# A 63-residue minibinder against the flagellar biosynthesis protein FlgN from *Microbacterium*

Target, FlgN (the sequence may be one domain of it): MILVETATGEVRDLDAEWEQLRDQAEMLRPRRPDTPLELDALLRDLEDMGFAIADFLRAVNDARYDAEVEYSNVQNTALAKHGETIRSVTIARAMSELDASDAHAALLHTKAVFHHAEDINRALGRKHFGLMNTNKGIQGMTSNWHRRTP

Starting binder: SSKERSKAFLKFYKKLKKEIKAIVEEILKIEKERSDGGDDDEVEDEIEFLESVLESILKIFVS

Structure prediction before any mutation:
């Protein structure tokens, strides 16, 4: 899945980026902070991952639209061609779908990656939210402690 | 699991593709062999049946 960014001309291998994002997310999932410094670092890493996944989701969605156009063009071109010689609409459609099957599979791949990345992003967001509540609890205990000391 | 669902989907997709191809080839074979039987209702009924099966598979394949 290759995307050429319209604004920058940057060429992105989204399958390679997906592998890296998935691996990074798996390393973050079990990570637990033992100190306030580790908590702060984990929160920053989760926030950075959230921004990276959000950009990735936008990029995959652009690649999905490109794959939809390609599948539609290949399928419709094949259908027009088969319709010249084949009277049965059902047979012509079947032959056009066989001709377009690689483009169809590429489209389905973009949809699968998009949904999986959404699920990972949702899970990391829940972890970030839970850690933010822990951080507020730690800050609250620190404030109370200062009020109790002369 | 997500990995097991992906493998099952890919097997299902490949199976449907093979079925579509087989049915198309059978209908085209029947059409070629029908040189002297332009009035054969049994051949036309067989083609209609195969096309109805193909239509059903196509709905699943492109969904």
């Amino acid at each position: 899945m290759i995307l050429v960014e319209t604004a920058t001309g940057e060429v992105r291998d989204l399958d390679a980026e997906w592998e890296q994002l998935r691996d990074q997310a798996e390393m973050l999932r079990p990570r637990r902070p033992d100190t306030p410094l580790e908590l702060d670092a984990l929160l920053r890493d989760l926030e950075d991952m959230g921004f990276a996944i959000a950009d990735f989701l936008r990029a995959v969605n652009d690649a999905r639209y490109d794959a939809e156009v390609e599948y539609s063009n290949v399928q419709n071109t094949a259908l027009a061609k088969h319709g010249e010689t084949i009277r049965s609409v059902t047979i012509a459609r079947a032959m056009s779908e066989l001709d377009a099957s690689d483009a169809h599979a590429a489209l389905l791949h973009t949809k699968a990656v998009f949904h999986h990345a959404e699920d990972i992003n949702r899970a990391l967001g829940r972890k970030h939210f839970g850690l933010m509540n822990t951080n507020k609890g730690i800050q609250g205990m620190t404030s109370n402690w200062h009020r109790r000391t002369p | 699991s997500s990995k097991e669902r992906s493998k099952a989907f890919l097997k299902f997709y490949k199976k449907l593709k093979k079925e579509i191809k087989a049915i198309v080839e059978e209908i085209l074979k029947i059409e070629k062999e029908r040189s002297d039987g332009g009035d054969d209702d049994e051949v036309e009924d067989e083609i209609e049946f195969l096309e109805s099966v193909l239509e059903s598979i196509l709905k699943i394949f492109v969904s």

Everything said here about structure and binding was computed, not measured.

## 1. Leu54His and Leu58Ala

Both edits fell on helix 2 of the binder. Leu54 lay against the target's Thr90 and Ala94, and Leu58, one turn further along, covered the target's Ala94 and Glu97. The variant replaced the first with a polar ring and cut the second back to a methyl group.

The model gave a large predicted loss, and the parent sequence was kept. The variant was not placed reliably on the target, so its contacts cannot be read. Both edits took greasy surface away from the same patch, which probably weakened it, but their shares cannot be separated.

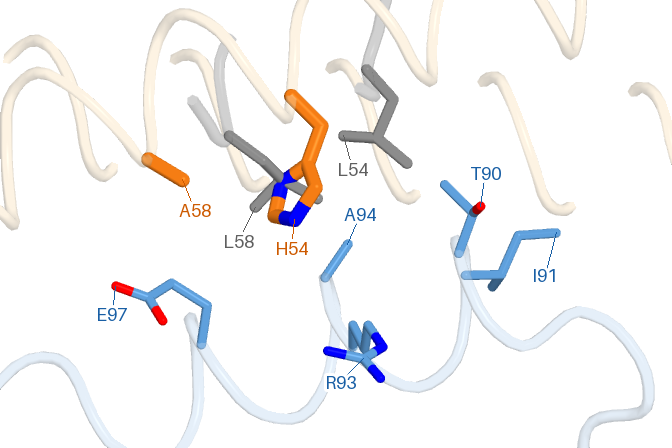
Close-up of Leu54His and Leu58Ala near the target's Thr90, Ile91, Arg93, Ala94 and Glu97, with the old side chains in gray, the new ones in orange and the target's residues in blue. In every panel, a dashed line is a polar contact in that particular model; the text counts only contacts that most of the models share.

## 2. Ser2Thr and Leu54Val

Ser2, in the loop before helix 1, made only slight contact with the target's His116. Leu54 again started out against the target's Thr90 and Ala94. Threonine added a methyl group at position 2, while valine kept position 54 greasy but made it shorter.

This variant was far less likely to bind, by the model, and the parent sequence stayed as it was. Again there was no dependable placement to inspect. Valine may have been too short to fill the space leucine had occupied, but with two edits and no readable contacts, the size of the loss remains unexplained.

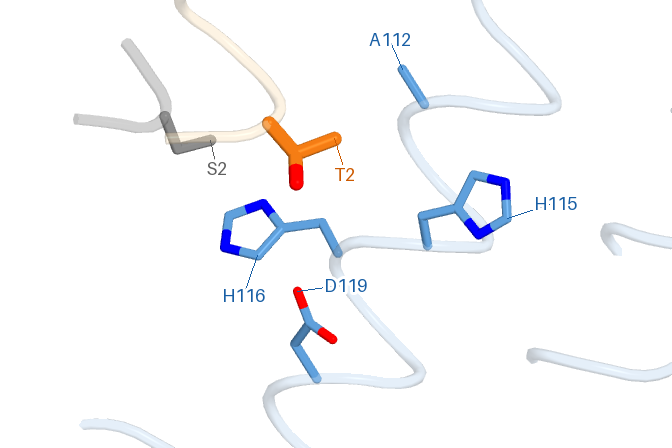
Close-up of Ser2Thr with the target's Ala112, His115, His116 and Asp119.

## 3. Ile20Met and Ile27Leu

Both positions lie on helix 1. Ile20 rested on the target's Leu98, and Ile27 on the target's Ile91. Each edit exchanged one greasy side chain for another of a different shape.

The pair was predicted to improve binding, and it became the new parent sequence. Met20 now touched the target's Ala94 as well as Leu98, while Leu27 held its place on Ile91. The binder's unedited Phe61 also gained contact with the target's His104. Methionine is longer than isoleucine, which may be how it came to touch a second residue. The pair was not split, so the gain belongs to both edits together.

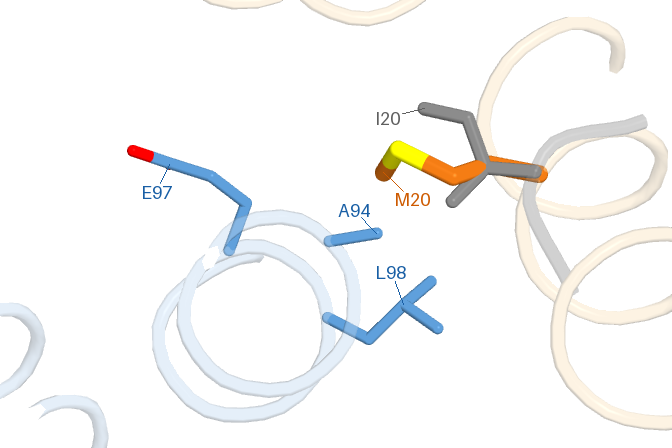
Close-up of Ile20Met with the target's Ala94, Glu97 and Leu98.

## 4. Ser2Ala, Phe9Tyr, Leu28Phe and Leu58Lys

Ser2 now hydrogen-bonded to the target's His116 and sat against it. On helix 1, Phe9 covered the target's Leu108, and Leu28 grazed Ile86, Ile91 and Met95. On helix 2, Leu58 lay across the target's Arg93, Ala94 and Glu97. The edits removed a hydroxyl at position 2, added one at position 9, enlarged position 28 and put a positive charge at position 58.

A large predicted loss followed, and the parent sequence was retained. The model found no trustworthy placement. Lys58 would have brought its charge close to the target's Arg93, which is also positive, and given up greasy cover on Ala94. That is a plausible contributor, but any of the four edits could have played a part.

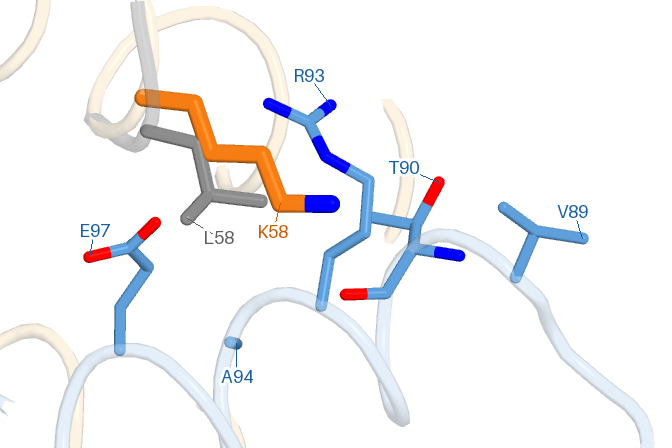
Close-up of Leu58Lys, with the variant laid onto the parent sequence's pose, beside the target's Val89, Thr90, Arg93, Ala94 and Glu97.

## 5. Phe9Ile and Tyr13His

Both edits were on helix 1. Phe9 rested on the target's Leu108. Tyr13 hydrogen-bonded to the backbone of the target's Ser101 and to His104, and lay against His104, Ala105 and Leu108. The variant traded one aromatic ring for a smaller greasy chain and the other for a smaller, polar ring.

By the model, this variant was more likely to bind, and it replaced the parent sequence. Ile9 had no steady contact of its own. His13 kept its hydrogen bond to the target's His104 and lay against Ser101, His104, Ala105 and Leu108. Nearby, Ser2 exchanged its hydrogen bond to His116 for one to Asp119, and Arg5 formed a salt bridge with Asp119. The smaller side chains may have let this end of the binder settle differently, though the contacts do not show which edit mattered more.

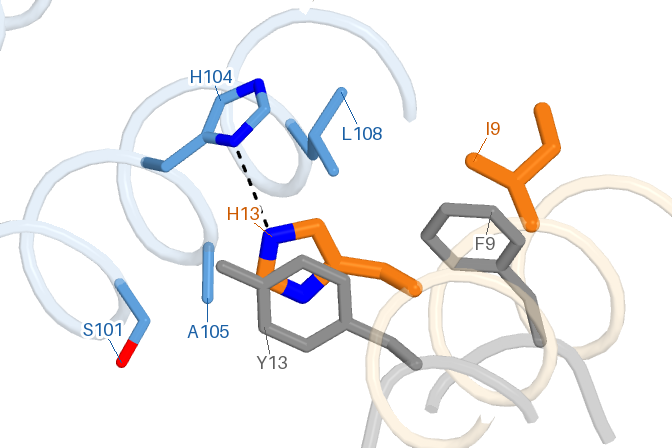
Close-up of Tyr13His and Phe9Ile with the target's Ser101, His104, Ala105 and Leu108.

## 6. Leu27Lys, Glu55Pro, Leu58Met and Phe61Tyr

On helix 1, Leu27 sat against the target's Ile91. On helix 2, Glu55 only brushed Thr90, Leu58 covered Arg93, Ala94 and Glu97, and Phe61 lay against Glu97 and His104. The edits brought in a charge, a proline, a more flexible greasy chain and an added hydroxyl, in that order.

Binding was predicted to be strongly impaired, so the parent sequence did not change. No credible placement came out of the model. Proline tends to break helices, and Glu55Pro fell within one; Lys27 would also have set a charge against greasy Ile91. Either could account for much of the loss, but the four edits were never separated.

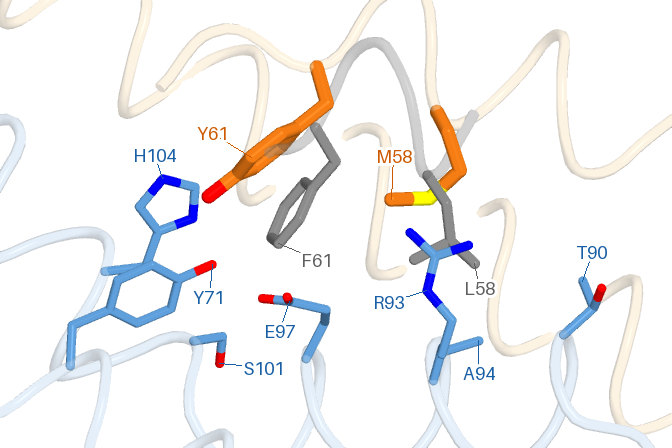
Close-up of Leu58Met and Phe61Tyr, with the variant laid onto the parent sequence's pose, beside the target's Tyr71, Thr90, Arg93, Ala94, Glu97, Ser101 and His104.

## 7. Lys3Pro, Ser6Leu, Ile30Leu and Glu55Ser

Lys3, in the leading loop, rested on the target's His116, and Ser6, at the start of helix 1, on Ala112. Ile30 had no steady contact with the target, and Glu55 grazed Thr90. The variant made position 6 larger and greasy and removed the charges at 3 and 55.

The model saw next to no difference, and the parent sequence was kept. Leu6 spread over both His109 and Ala112 of the target, and Pro3 still touched His116. Meanwhile, Ser2 lost its hydrogen bond to Asp119 and Arg5 its salt bridge there. The added greasy contact may simply have offset the lost polar ones.

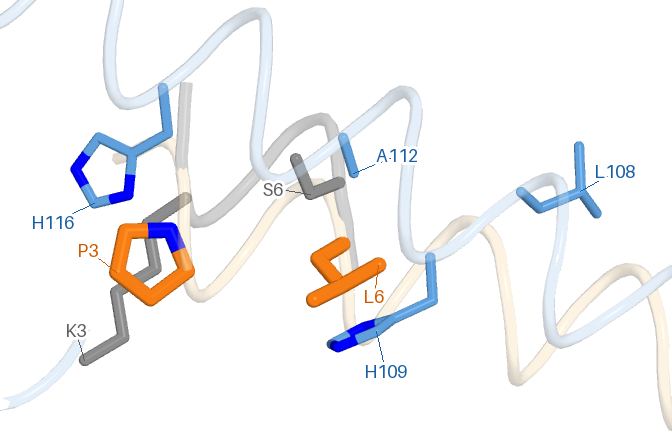
Close-up of Ser6Leu and Lys3Pro with the target's Leu108, His109, Ala112 and His116.

## 8. Lys3Thr, Lys17Glu, Val24Ala and Leu58Ser

Lys3 lay on the target's His116. Lys17, on helix 1, hydrogen-bonded to Ser101 and rested on it, while Val24 on the same helix covered Met95. Leu58 spanned the target's Arg93, Ala94 and Glu97. The edits reversed the charge at 17 and shortened the other three side chains.

This brought a predicted loss, and the parent sequence stood. Glu17 kept both its hydrogen bond and its contact with Ser101. Ala24 now only skimmed Met95, Ser58 only skimmed Glu97, and Thr3 touched Arg22 and His116 lightly. Phe61 moved from His104 to Ser101. The lost greasy cover at 24 and 58 is the likeliest cause, but the two cannot be told apart.

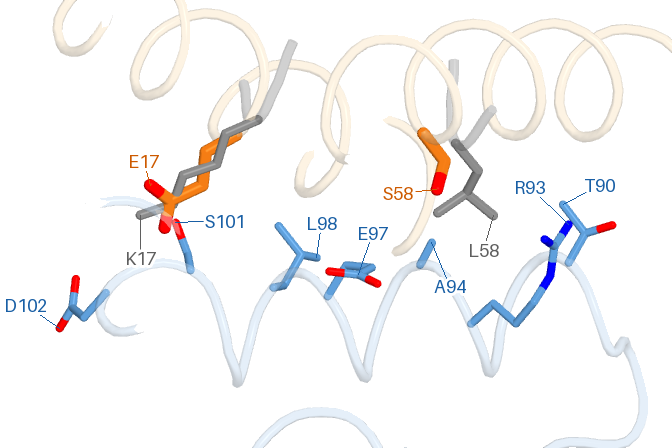
Close-up of Lys17Glu and Leu58Ser with the target's Thr90, Arg93, Ala94, Glu97, Leu98, Ser101 and Asp102.

## 9. Ser2Asn, Glu4Asn, Ser35Asp and Glu55Ser

Ser2 hydrogen-bonded to the backbone of the target's His116 and to Asp119, and rested on both residues. Glu4, in the same loop, and Ser35, at the far end of helix 1, had no steady contact with the target. Glu55 brushed Thr90.

The variant was predicted to improve binding and became the parent sequence. None of the new side chains explains this directly: Asn2, Asn4 and Asp35 had no steady contact, and Ser55 still only brushed Thr90. The new contacts came from unedited residues, with Ser6 hydrogen-bonding to the target's His109 and Ile9 now resting on Leu108. Which edit brought this about is unclear.

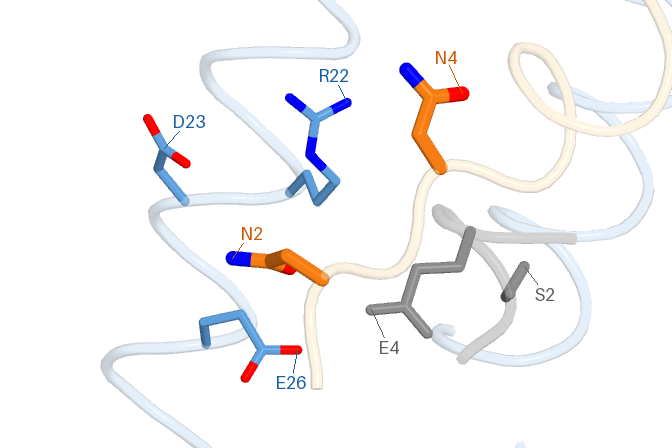
Close-up of Ser2Asn and Glu4Asn, with the old binder laid onto the new pose, beside the target's Arg22, Asp23 and Glu26.

## 10. Arg5Ser and Leu58Ile

Arg5, near the start of helix 1, formed a salt bridge with the target's Asp119. Leu58 covered Arg93, Ala94 and Glu97. The first edit removed a charge; the second changed only the shape of a greasy side chain.

Predicted binding was essentially unchanged, and the parent sequence remained. Ser5 touched nothing steadily, and Ile58 kept Arg93 and Ala94 but let go of Glu97. Isoleucine is as large and nearly as greasy as leucine, which may be why position 58 accepted it.

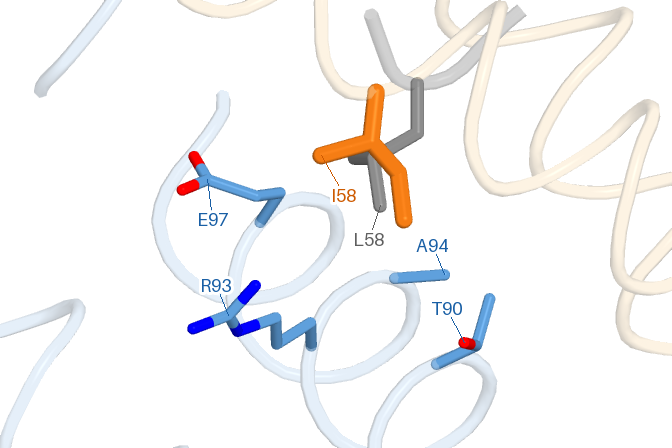
Close-up of Leu58Ile with the target's Thr90, Arg93, Ala94 and Glu97.

## 11. Ser1Asn and Arg5Ser

Ser1, at the very start of the binder, only grazed the target's Glu26. Arg5 held its salt bridge with Asp119, which this variant removed again, now beside a different partner edit.

The computed result was level with the parent sequence, which was kept. Neither Asn1 nor Ser5 had a steady contact. The salt bridge had now been removed in two settings without a clear predicted cost, so it probably added little.

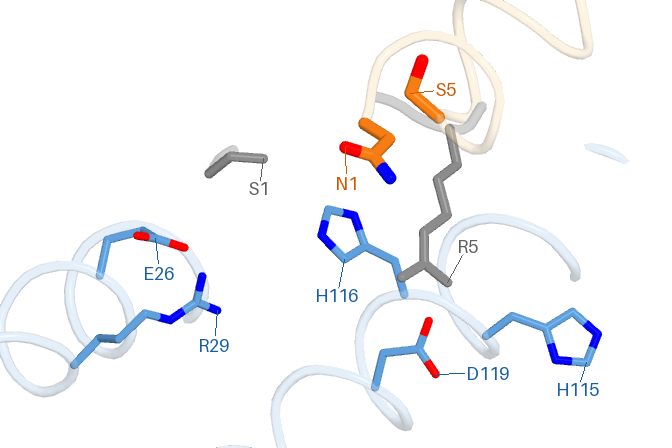
Close-up of Arg5Ser and Ser1Asn with the target's Glu26, Arg29, His115, His116 and Asp119.

## 12. Ile9Ala and Met20Tyr

Both positions are on helix 1. Ile9 rested on the target's Leu108, and Met20 on Leu98. The variant trimmed the first to a methyl group and gave the second a bulky aromatic ring with a hydroxyl.

Here the model predicted a large loss, leaving the parent sequence in place. The binder had no reliable placement. Alanine offers little surface to Leu108, and tyrosine is stiffer and bulkier than methionine; either change could have hurt, and the two were not tested apart.

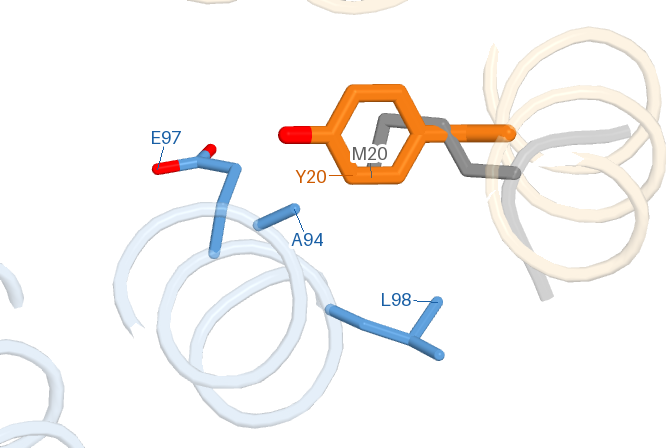
Close-up of Met20Tyr with the target's Ala94, Glu97 and Leu98.

## 13. Leu54Tyr and Val62Arg

On helix 2, Leu54 now covered the target's Thr90, Ile91 and Ala94, and Val62 rested on Glu97. The edits introduced a large aromatic ring and a positive charge facing a negative one.

Binding was predicted to be greatly impaired, and the parent sequence was kept. Arg62 did form a salt bridge with Glu97, but Tyr54 touched only Ala94. Elsewhere, Met20 lost Leu98, Leu58 lost Arg93, and Glu51 lost its hydrogen bond to Ser88. New contacts from Val24, Leu28 and Glu51 did not make up for this. Tyrosine was perhaps too bulky for leucine's place, though Val62Arg may share the blame.

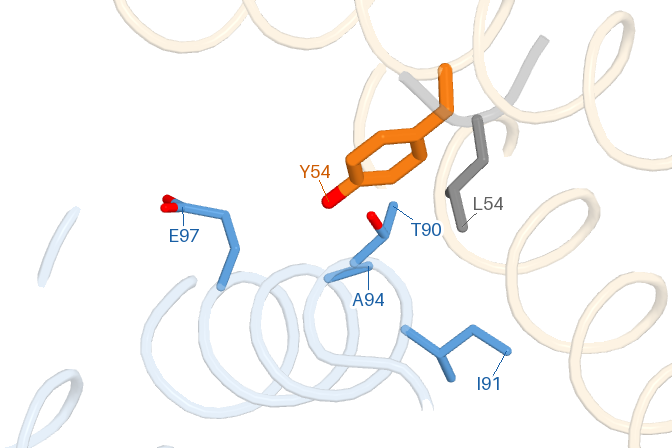
Close-up of Leu54Tyr with the target's Thr90, Ile91, Ala94 and Glu97.

## 14. Arg34Lys and Leu54Ile

Arg34, late in helix 1, sat close to the target's Arg87, a residue of like charge. Leu54 lay across Thr90, Ile91 and Ala94. Both edits were conservative: one positive charge for another, and one greasy chain for another of equal size.

The variant was less likely to bind, by the model, and did not displace the parent sequence. Lys34 no longer had a steady contact, and Ile54 touched only Thr90, having lost Ile91 and Ala94. The different shape of isoleucine probably cost that greasy cover.

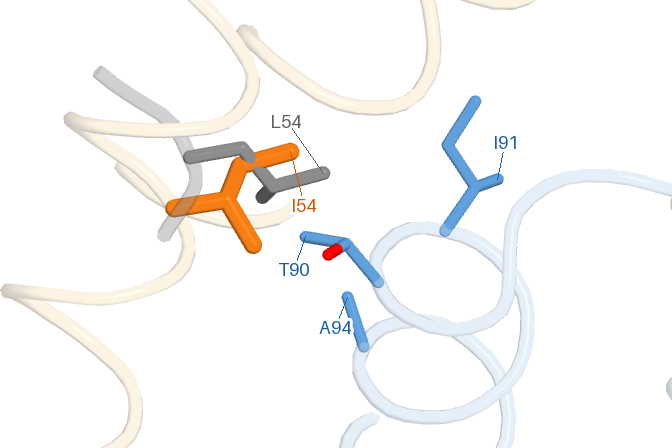
Close-up of Leu54Ile with the target's Thr90, Ile91 and Ala94.

## 15. Ser1His and Ser6Gly

Ser1 grazed the target's Glu26, and Ser6 hydrogen-bonded to His109. The variant put a ring at position 1 and removed the side chain at position 6.

No real change was predicted, and the parent sequence stayed. His1 found no steady contact, and Gly6 just touched Ala112. Leu10 took over from Ile9 on the target's Leu108, and that exchange of one greasy contact for another may have helped keep the result level.

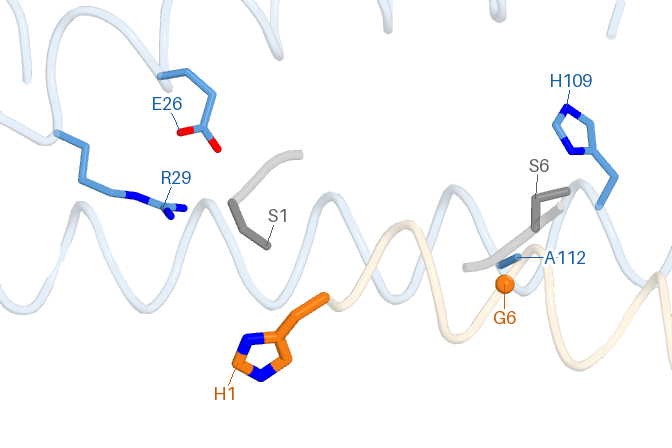
Close-up of Ser6Gly and Ser1His with the target's Glu26, Arg29, His109 and Ala112.

## 16. Lys21Arg and Asp35Glu

Lys21, on helix 1, lay along the target's Leu98. Asp35 had no steady contact. Each edit kept the charge and changed the length or shape of the side chain.

The prediction barely moved, so the parent sequence was retained. Arg21 still rested on Leu98, and Glu35 still touched nothing steadily. With charge and contacts both preserved, a flat result is unsurprising.

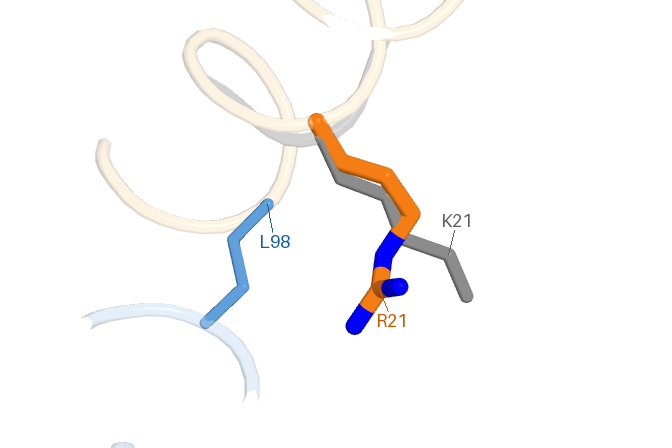
Close-up of Lys21Arg with the target's Leu98.

## 17. Asn2Met and Leu58Ala

Asn2 had no steady contact with the target, while Leu58 covered Arg93, Ala94 and Glu97. The variant placed a long greasy chain in the loop and cut position 58 down to a methyl group.

A predicted loss resulted, and the parent sequence was unchanged. Met2 did gain contact with His116 and Asp119, but Ala58 no longer reached the target, and Phe61 moved from His104 to Ser101. The greasy cover lost at 58 probably outweighed what was added at the loop.

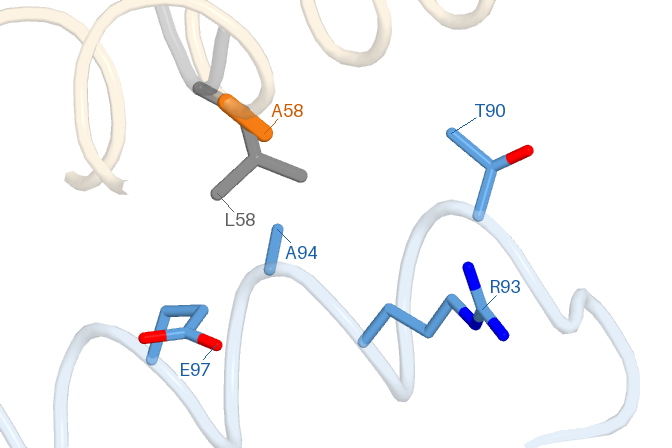
Close-up of Leu58Ala with the target's Thr90, Arg93, Ala94 and Glu97.

## 18. Glu31Asp and Arg34Lys

Glu31, on helix 1, skimmed the target's Ile91, and Arg34 sat near the like-charged Arg87. Both edits kept their charges.

The model rated the variant about equal to the parent sequence, which was kept. Neither Asp31 nor Lys34 had a steady contact, so little of value seems to have been at stake. Arg34Lys had also accompanied Leu54Ile in variant 14; its harmless showing here makes Leu54Ile the likelier source of that loss.

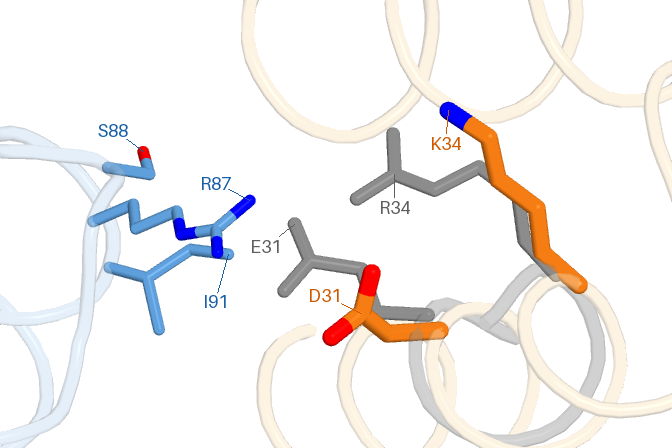
Close-up of Glu31Asp and Arg34Lys with the target's Arg87, Ser88 and Ile91.

## The best design

The ninth variant was the overall best. It carried eight edits relative to the start: Ser2Asn, Glu4Asn, Phe9Ile, Tyr13His, Ile20Met, Ile27Leu, Ser35Asp and Glu55Ser. It was predicted to be far more likely to bind than the starting design, with a confidently modelled interface.

Final binder: SNKNRSKAILKFHKKLKKEMKAIVEELLKIEKERDDGGDDDEVEDEIEFLESVLSSILKIFVS

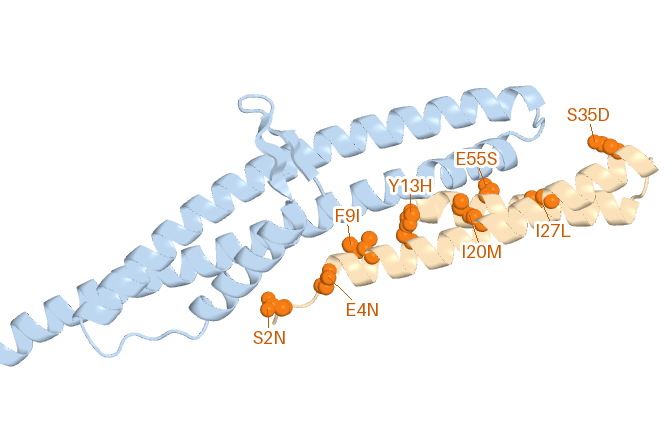
The whole final complex, with the target in pale blue, the binder in pale orange and the side chains that differ from the start as orange spheres.

## What this target wants from a binder

The predictions favored a greasy seam between the binder's two helices and the target's Ile91, Ala94, Met95, Leu98 and Leu108. Position 54 was the most demanding: every variant that replaced its leucine, with histidine, valine, tyrosine or isoleucine, was predicted to bind less well, though always with a partner edit. Position 58 also favored a full-sized greasy chain. Isoleucine was tolerated there, while alanine, serine and lysine appeared only in losing variants, as did methionine, in a crowded set of edits.

On helix 1, the best design used Met20 against Leu98, Val24 against Met95 and Leu27 against Ile91. Ile9 and His13 served the Leu108 end, with His13 also hydrogen-bonding to the target's His104. These choices are less certain, because their edits were tested in groups.

The polar edge was more forgiving. Losing the salt bridge from Arg5 or the hydrogen bond from Ser6 had little predicted effect, and positions 1, 21, 31 and 35 accepted similarly mild edits.

The predictions therefore favor keeping leucine at 54 and a large greasy chain at 58, and exploring the polar edge first. They advise against trimming the seam or placing charge in it, and against counting on a new salt bridge, such as Arg62 with Glu97, to repay lost greasy contact. Proline within helix 2 also looks risky, though it was tried only once, among other edits.